The binder covers a surface of a Cellulophaga GCN5-related N-acetyltransferase made of a largely helical stretch, neighbouring loops and a short piece of strand, dotted with acidic and hydrophobic side chains. Nothing here has been made or tested in a laboratory: structures and binding effects alike are computed.

Target sequence, possibly a single domain: MALEFLKHTGNPDDFFKILPVDWQEALQLVWEKGSATSEIFVLKEENKVIAGGILFKDITADMQFFKEEAQLLLASKSYYIGYLWVLEARRGEDLGSLWLKSLKQYYPDNYFWLTIEEEGLIRFYEKNNFKLSFEKECNSEKEWLLKSI

Starting antibody Fv: VH: DVQLQESGPSLVKPSQTLSLTCSVTGDSVTSRLWSWIRKFPGNRLEYMGYVPSWRSPRYNPSLKSRISITRDTSKNQYYLDLNSVTTEDTATYYCANGLGRYWGQGTLVTVSA VL: DIVLTQSPATLSVTPGNSVSLSCRASQSVMNFLHWYQQKSHESPRLLIKYARRRLSGIPSRFRGRGRGTRFRLSINSVETEDFGMYFCQQGNTWPVTFGGGTKLEIK

Here is the predicted structure of the unmutated complex.
Amino acid sequence: MALEFLKHTGNPDDFFKILPVDWQEALQLVWEKGSATSEIFVLKEENKVIAGGILFKDITADMQFFKEEAQLLLASKSYYIGYLWVLEARRGEDLGSLWLKSLKQYYPDNYFWLTIEEEGLIRFYEKNNFKLSFEKECNSEKEWLLKSI
Amino acid sequence: DVQLQESGPSLVKPSQTLSLTCSVTGDSVTSRLWSWIRKFPGNRLEYMGYVPSWRSPRYNPSLKSRISITRDTSKNQYYLDLNSVTTEDTATYYCANGLGRYWGQGTLVTVSA
Amino acid sequence: DIVLTQSPATLSVTPGNSVSLSCRASQSVMNFLHWYQQKSHESPRLLIKYARRRLSGIPSRFRGRGRGTRFRLSINSVETEDFGMYFCQQGNTWPVTFGGGTKLEIK
């Protein structure tokens, strides 16, 4: 059975329940507060969500390290990718890359951006047509902002 | 600022239901993941379960059908019911948010004949 | 369930010296590892989230490191208020689990 990429319009819990509990709590604050424009995209196999992520079109608390950059990017219709997650049993199958490629195919005229908290993820996103654009440090913690090419 | 306060009995007999209340101030009971965590004698912590705003509670499999977590938005409270208790359920019970940034004071519940 | 093994069980230290506490996971928890302090008759206090991120108000002498299965909490120049229990917790895989704790006590 082939993988299907689609915008999830049903109960968000179908995606949220595969996330770590820590991310589920963060999403309560982000999702309920002005998330009417946010869109969940999933990869399904035999009607089972195996990977997913959220496209944010408005400012959220997750963007706080890069608030000024976020305002400019969102105003230019470059949208934020958050909560990209692959089911643990399905890691190593390039599903994260497939999700990113599929999102660009779904919105071919838009650009995307994201932030990461682990330097090791820079290489992954660079292989997926993102470019490191900013690094900021606050309270001895670093975050990186990457933009799609 | 968010504050949590447990209330309920300190002594419960075996086979009865342990019922605890967590009162939430400074935030809505519907705005966060709210959880129950207990600490046994000997310092072992167990995450019992949680209730999110958008779906039904999720419970630690070790507690299976004995546990129920519910909420009352009009009172800004959420509750723990633990059925069919034994002396092995003796612990200090805490209410907390999902990541554990905010905790109640804890309440010691002893299960004894 | 993911088992978190903390070592040592007890660590005796003279104030002013530095210590390092270990937490090992039975399988990868990525960076979803958190550190709590609990003093006698108090509730747990979250110190470090996501392995390295210190909460606001936590002194800089507390530092977290690690990813995957091996994590450490360091306390540089231990102060008298630092004595108590320290627990690690993982939130990567349900159910959430805690380590058995390390007691930090005055030497």

H: and L: mark the binder's heavy and light chains, and target residues have no prefix. Numbering runs sequentially along each chain. Each mutant is compared with the working design, the best so far.

## L:R54H and L:G91Y

What is the net effect of L:R54H with L:G91Y? A large predicted loss in binding. Beforehand, the backbone of L:R54 in CDR-L2 hydrogen-bonds to E141, and L:G91 in CDR-L3 bonds backbone to backbone with V21. The mutant cannot be placed reliably on the target. Tyrosine may crowd the close approach that glycine allows, though either substitution could be responsible.

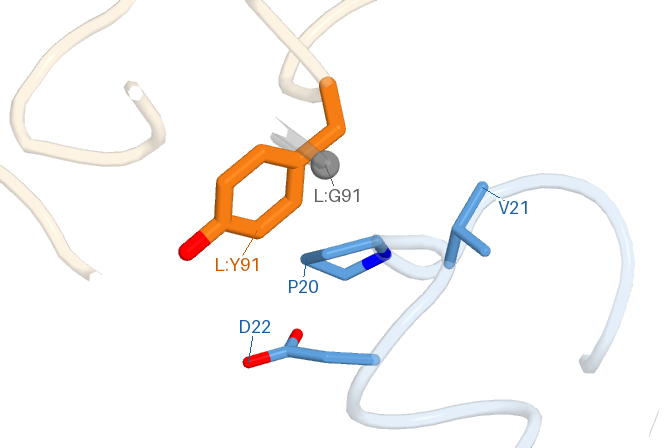
L:G91Y near P20, V21 and D22, with the old side chain gray, the new one orange and target residues blue. In every panel, a dashed line is a polar contact in that particular model; the text follows the consensus of the predictions, so the two can differ.

## H:R32Q and H:P52I

Do H:R32Q and H:P52I favour binding or disfavour it? They are predicted to favour it, and both are carried forward. In CDR-H2, isoleucine rests against Q28, which proline only grazed. CDR-H1 gives up its backbone hydrogen bond to Q28 at position 32 but gains one at H:T30. L:G91 adds a backbone bond to D22, while H:Y50 lets go of V21 and Q24. The loops may sit better against the helix, but neither substitution can claim sole credit.

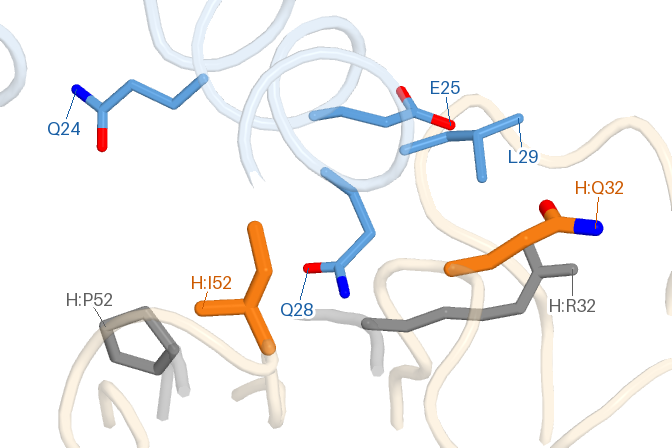
H:R32Q and H:P52I with Q24, E25, Q28 and L29.

## H:T30N and L:R53D

Do H:T30N and L:R53D leave the target bound more firmly? No, far less firmly in the prediction, which finds no dependable binding position. H:T30 had bonded to Q28 through its backbone, and L:R53 in CDR-L2 had formed salt bridges with E117 and E141. Aspartate puts a negative charge among those glutamates, making repulsion the likeliest explanation.

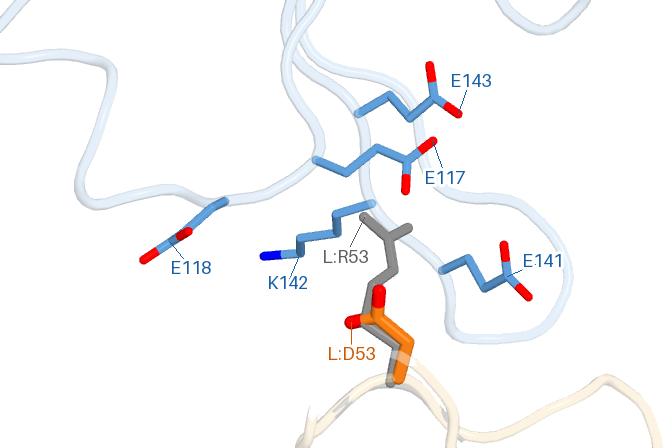
L:R53D laid onto the working design's pose, with E117, E118, E141, K142 and E143.

## H:W54F and H:L99T

Do H:W54F and H:L99T make the binder bind better? No, predicted binding stays about the same, and neither is kept. In CDR-H2, tryptophan lies against D13, F16 and Q24, whereas the smaller phenylalanine retains only F16. In CDR-H3, position 99 trades a backbone bond to E25 for packing against it. An aromatic ring beside F16 may be enough here.

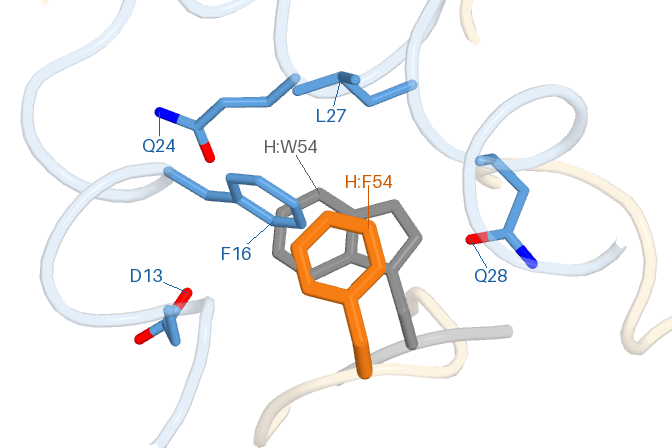
H:W54F with D13, F16, Q24 and Q28.

## H:I52P and H:R58K

How does the mutant with H:I52P and H:R58K compare? It is expected to bind about as well as the working design, which stays. Restoring proline loosens the contact with Q28, and the H:T30 bond disappears, though H:L33 now meets Q28. Either basic residue at position 58 only skims Q24. This hints that isoleucine was not the main source of the earlier gain.

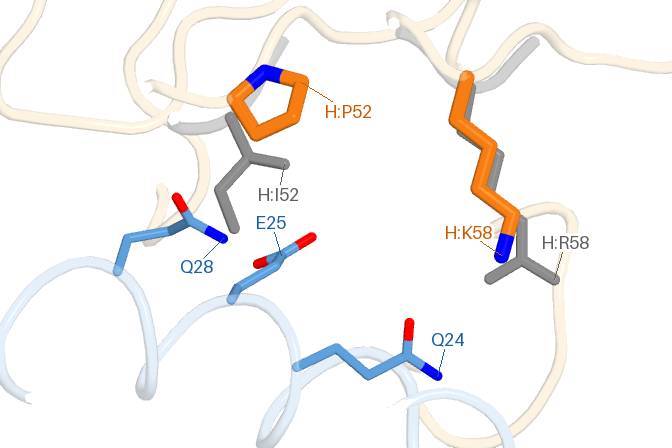
H:I52P and H:R58K with Q24, E25 and Q28.

## L:R54T and L:G91Y

What is the net effect of L:R54T with L:G91Y? A large computed loss in binding. L:R54 by now only brushes N139, S140 and E141, while L:G91 bonds to the backbones of V21 and D22. No trustworthy complex emerges for the mutant. Since the arginine contributes so little contact, suspicion falls on the tyrosine.

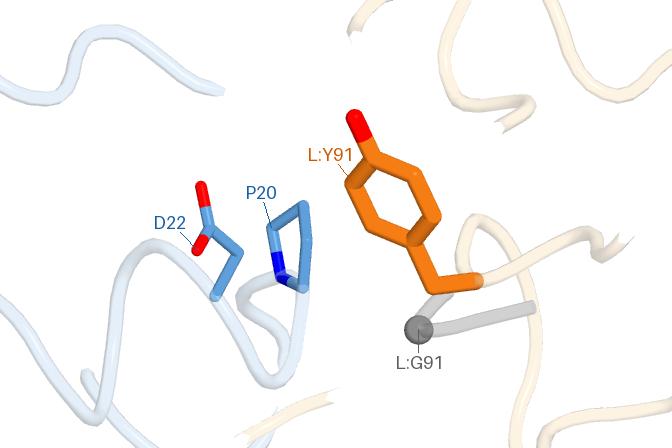
L:G91Y beside P20 and D22.

## H:I52F and H:R55L

Do H:I52F and H:R55L favour binding or disfavour it? The prediction is that they disfavour it. Phenylalanine meets Q28 as isoleucine did, although H:S53 loses its backbone bond there. Leucine cannot reproduce the salt bridge to D13 or the hydrogen bond to Q24 made by H:R55 in CDR-H2. Losing these polar links probably outweighs the bond H:Y50 regains with Q24.

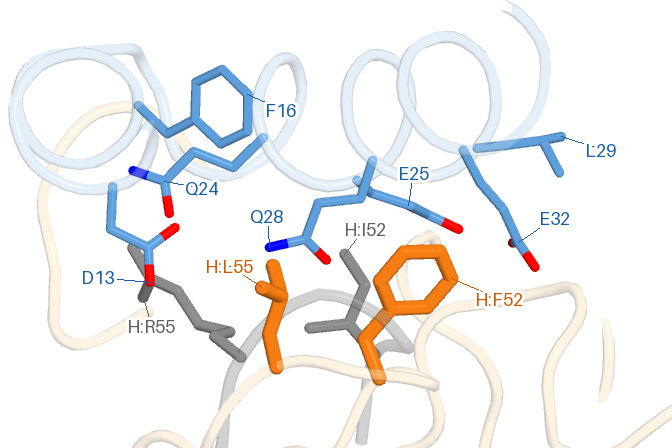
H:R55L and H:I52F with D13, F16, Q24 and Q28.

## H:I52Y and L:S56D

Is the target held more firmly with H:I52Y and L:S56D? No, about as firmly in the model, so neither is adopted. Tyrosine keeps the packing against Q28, and aspartate in CDR-L2 turns a glancing contact with N139 into a hydrogen bond. H:W54 leaves Q24 and picks up Q28, W31 and E32, but H:T30 and H:S53 lose their backbone bonds to Q28. Gains and losses appear to cancel.

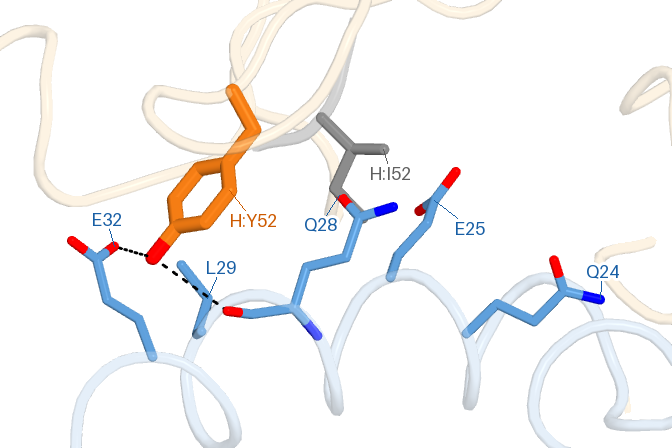
H:I52Y with Q24, Q28, L29 and E32.

## L:F32E and L:W94F

Do L:F32E and L:W94F improve binding? No, it is predicted to be much worse, with no credible placement on the target. L:F32 in CDR-L1 had nestled among P20, D22, W23 and W85, and L:W94 in CDR-L3 had leaned on V21. Phenylalanine at 94 is still aromatic, but glutamate at 32 brings charge into a largely hydrophobic patch beside an aspartate, making it the stronger suspect.

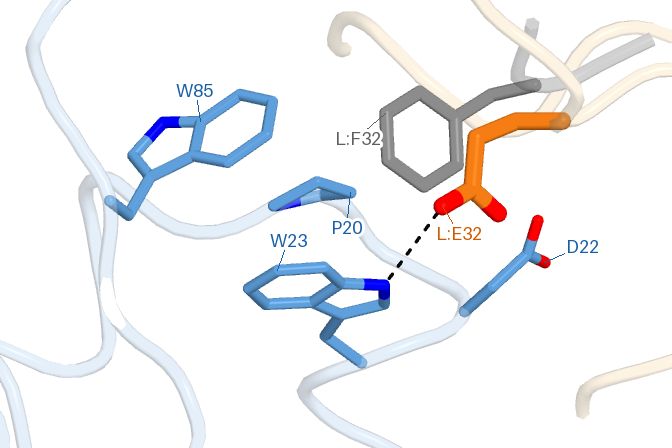
L:F32E with P20, D22, W23 and W85.

## H:W54L and L:F32N

How does the mutant with H:W54L and L:F32N bind? Far more weakly than the working design, by prediction. Both substitutions remove rings, one from beside D13, F16 and Q24, the other from the patch around W23 and W85, and the resulting complex is too uncertain to interpret. Asparagine is uncharged, so losing the L:F32 ring may be harmful in itself, though H:W54L could share the blame.

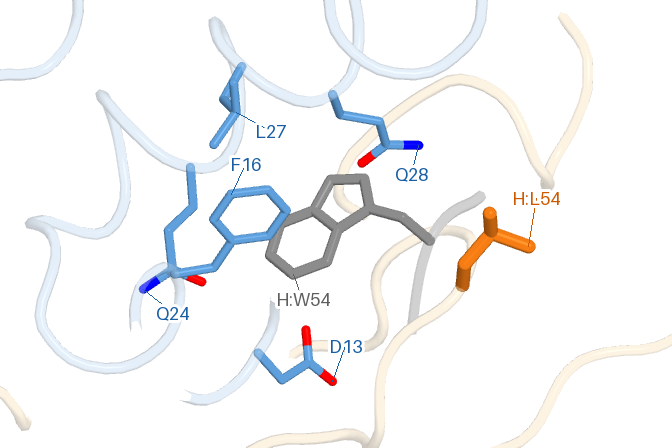
H:W54L with D13, F16, Q24 and Q28.

## H:I52L and L:G91Y

What is the net effect of H:I52L with L:G91Y? A large loss in modelled binding, with no reliable fit to the target. Leucine is a mild change for the isoleucine against Q28, a position that has accepted proline and tyrosine. L:G91Y has now fared badly with three different partners, suggesting that the backbone pairing with V21 and D22 leaves no room for a ring.

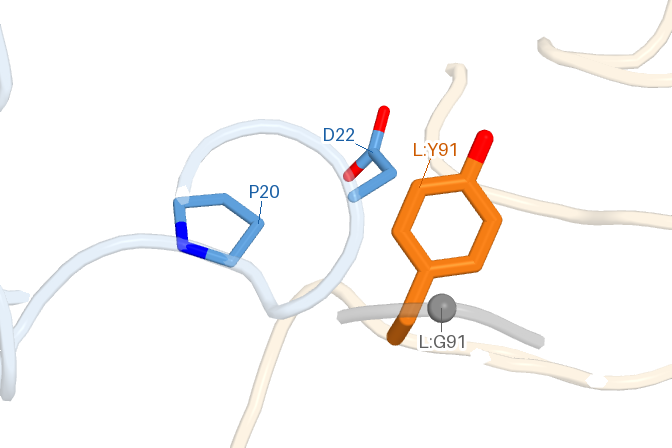
L:G91Y next to P20 and D22.

## H:L33S and L:W94F

Do H:L33S and L:W94F favour binding or disfavour it? They strongly favour it in the prediction, and both join the working design. Serine in CDR-H1 still contacts E25, and phenylalanine still contacts V21. The new hydrogen bonds lie elsewhere, from framework H:Y47 to E25 and between the backbones of L:N92 and V21. Smaller side chains may let the surfaces settle closer, though their separate shares are unknown. The result also points to L:F32E as the trouble when L:W94F first appeared.

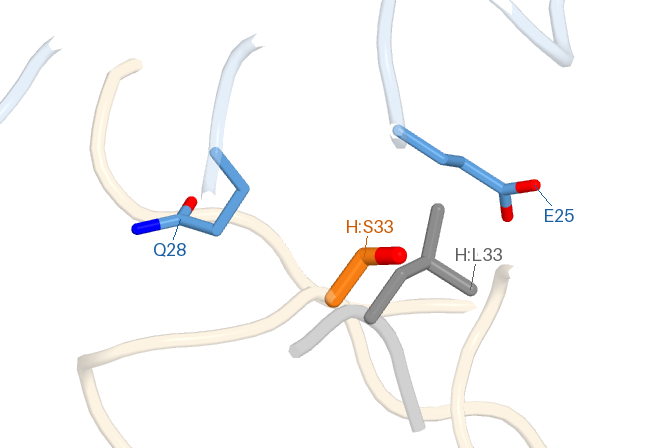
H:L33S with E25 and Q28.

## H:S31T and L:R52E

Do H:S31T and L:R52E give a firmer hold? No, the expected hold is much the same, and the working design stands. Threonine in CDR-H1 grazes Q28 and L29 just as serine did. In CDR-L2, glutamate loses the arginine's faint contact with E141. Both positions seem peripheral, which would explain why even a charge reversal is tolerated.

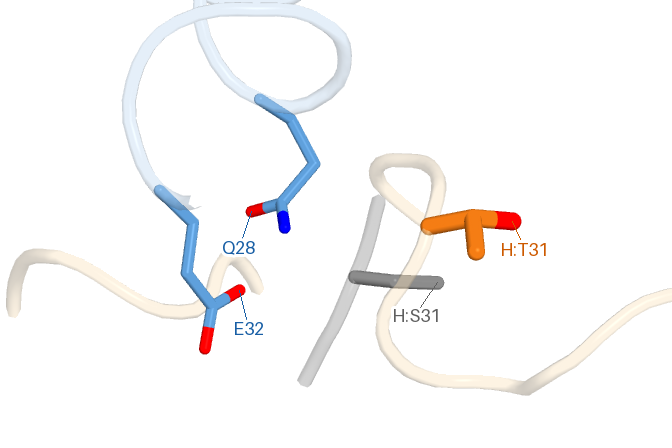
H:S31T with Q28 and E32.

## L:R52S and L:N92K

Does binding get better with L:R52S and L:N92K? Yes, predicted binding goes up, and both are retained. Serine, like arginine, scarcely reaches E141. Lysine in CDR-L3 preserves the backbone bond to V21 and adds a salt bridge to E88. Elsewhere, H:S53 gains a hydrogen bond to E32 and L:V96 leaves V21. The new charge pair is the most plausible cause, though it is not tried alone.

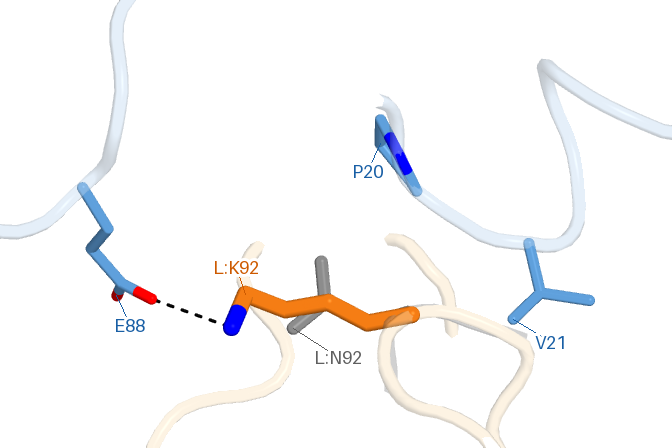
L:N92K with P20, V21 and E88.

## L:H34F and L:Y50P

How does the mutant with L:H34F and L:Y50P compare? It is modelled to bind more weakly than the working design. Phenylalanine in CDR-L1 touches D22 but cannot hydrogen-bond to it as histidine does, and proline in CDR-L2 gives up most of the tyrosine's contact with D22. The salt bridge from L:R53 to E143 and the contact of L:F94 with V21 also go. Leaving the D22 carboxylate without its polar partner probably contributes.

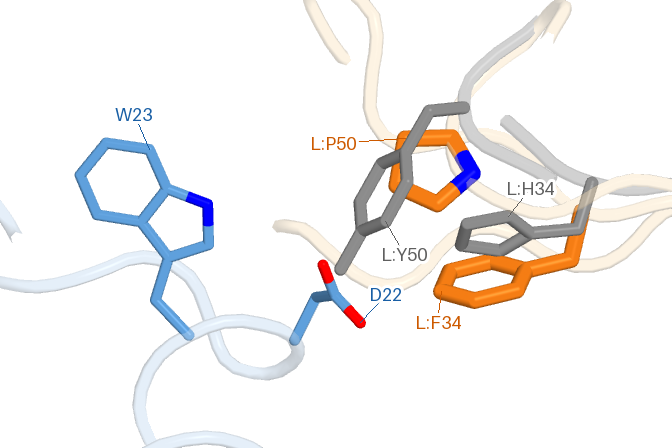
L:Y50P and L:H34F with D22 and W23.

## L:G91E and L:K92N

What is the net effect of L:G91E with L:K92N? A large predicted loss in binding, with no convincing complex. The original pair bonded to the backbones of V21 and D22 and reached E88. Asparagine cannot form that salt bridge, but earlier working designs accommodated it, so glutamate is the likelier culprit. Like tyrosine, it adds bulk where glycine has none, and it also brings negative charge near D22.

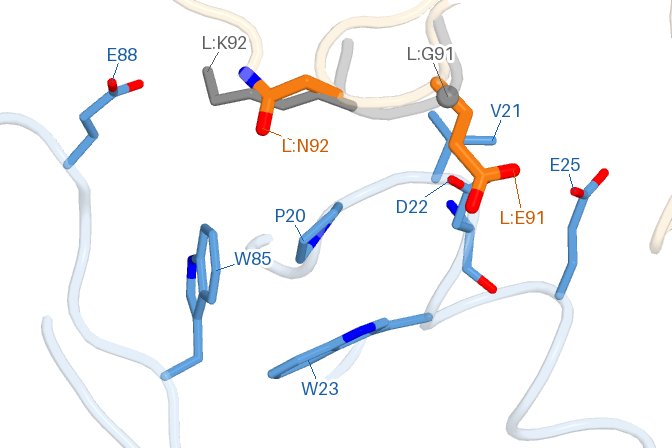
L:K92N and L:G91E laid onto the working design's pose, with V21, D22 and E88.

## H:T30R and H:Y50M

Do H:T30R and H:Y50M favour binding or disfavour it? Neither, the prediction suggests, and they are not kept. Arginine holds the backbone bond to Q28 and adds a salt bridge to E32. Methionine in CDR-H2 presses against E25, which tyrosine only skirted, while L:R53 loses a bond to the E117 backbone. The contacts do not explain why these additions bring no benefit.

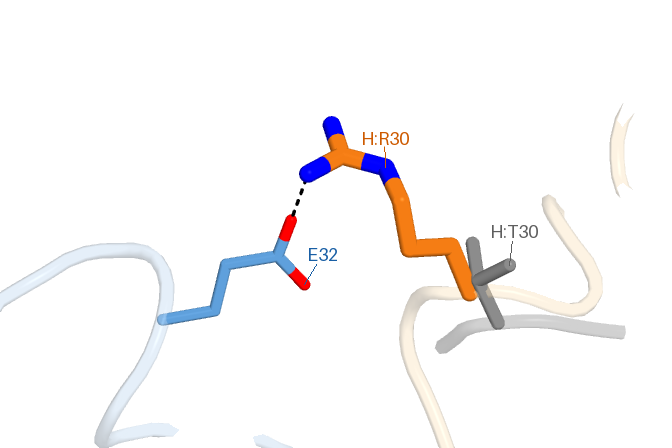
H:T30R with E32.

## The resulting design

The best design carries H:R32Q, H:L33S, H:P52I, L:R52S, L:N92K and L:W94F. It is predicted to bind far better than the start, with a confidently modelled interface.

Its sequence: VH: DVQLQESGPSLVKPSQTLSLTCSVTGDSVTSQSWSWIRKFPGNRLEYMGYVISWRSPRYNPSLKSRISITRDTSKNQYYLDLNSVTTEDTATYYCANGLGRYWGQGTLVTVSA VL: DIVLTQSPATLSVTPGNSVSLSCRASQSVMNFLHWYQQKSHESPRLLIKYASRRLSGIPSRFRGRGRGTRFRLSINSVETEDFGMYFCQQGKTFPVTFGGGTKLEIK

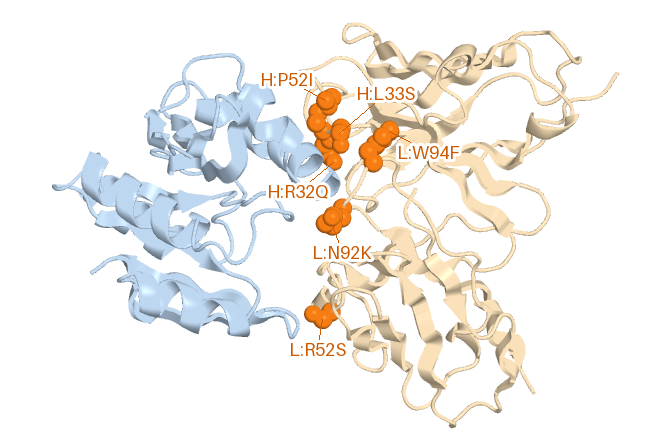
The whole final complex, with the target pale blue, the binder pale orange and side chains that differ from the start as orange spheres.

## What this target wants

The predictions favour a close fit around V21 and D22: glycine at L:91 for backbone pairing, an aromatic ring at L:32 against P20, W23 and W85, and a hydrogen-bonding side chain at L:34 with tyrosine at L:50. They also favour positive charges facing the target's acids, with L:R53 at E117, E141 and E143, H:R55 at D13 and L:K92 at E88. Along the helix, they support an aromatic residue at H:54 beside F16 and hydrogen bonds to E25 and Q28. The smaller pair of H:S33 and L:F94 accompanies the largest gain.

H:31, H:52, H:58 and L:52 appear more forgiving, and an extra salt bridge does not always help. Since substitutions come in pairs, these individual preferences are inferences. The predictions argue most strongly against bulk at L:91, a polar replacement for the ring at L:32 and negative charge at L:53.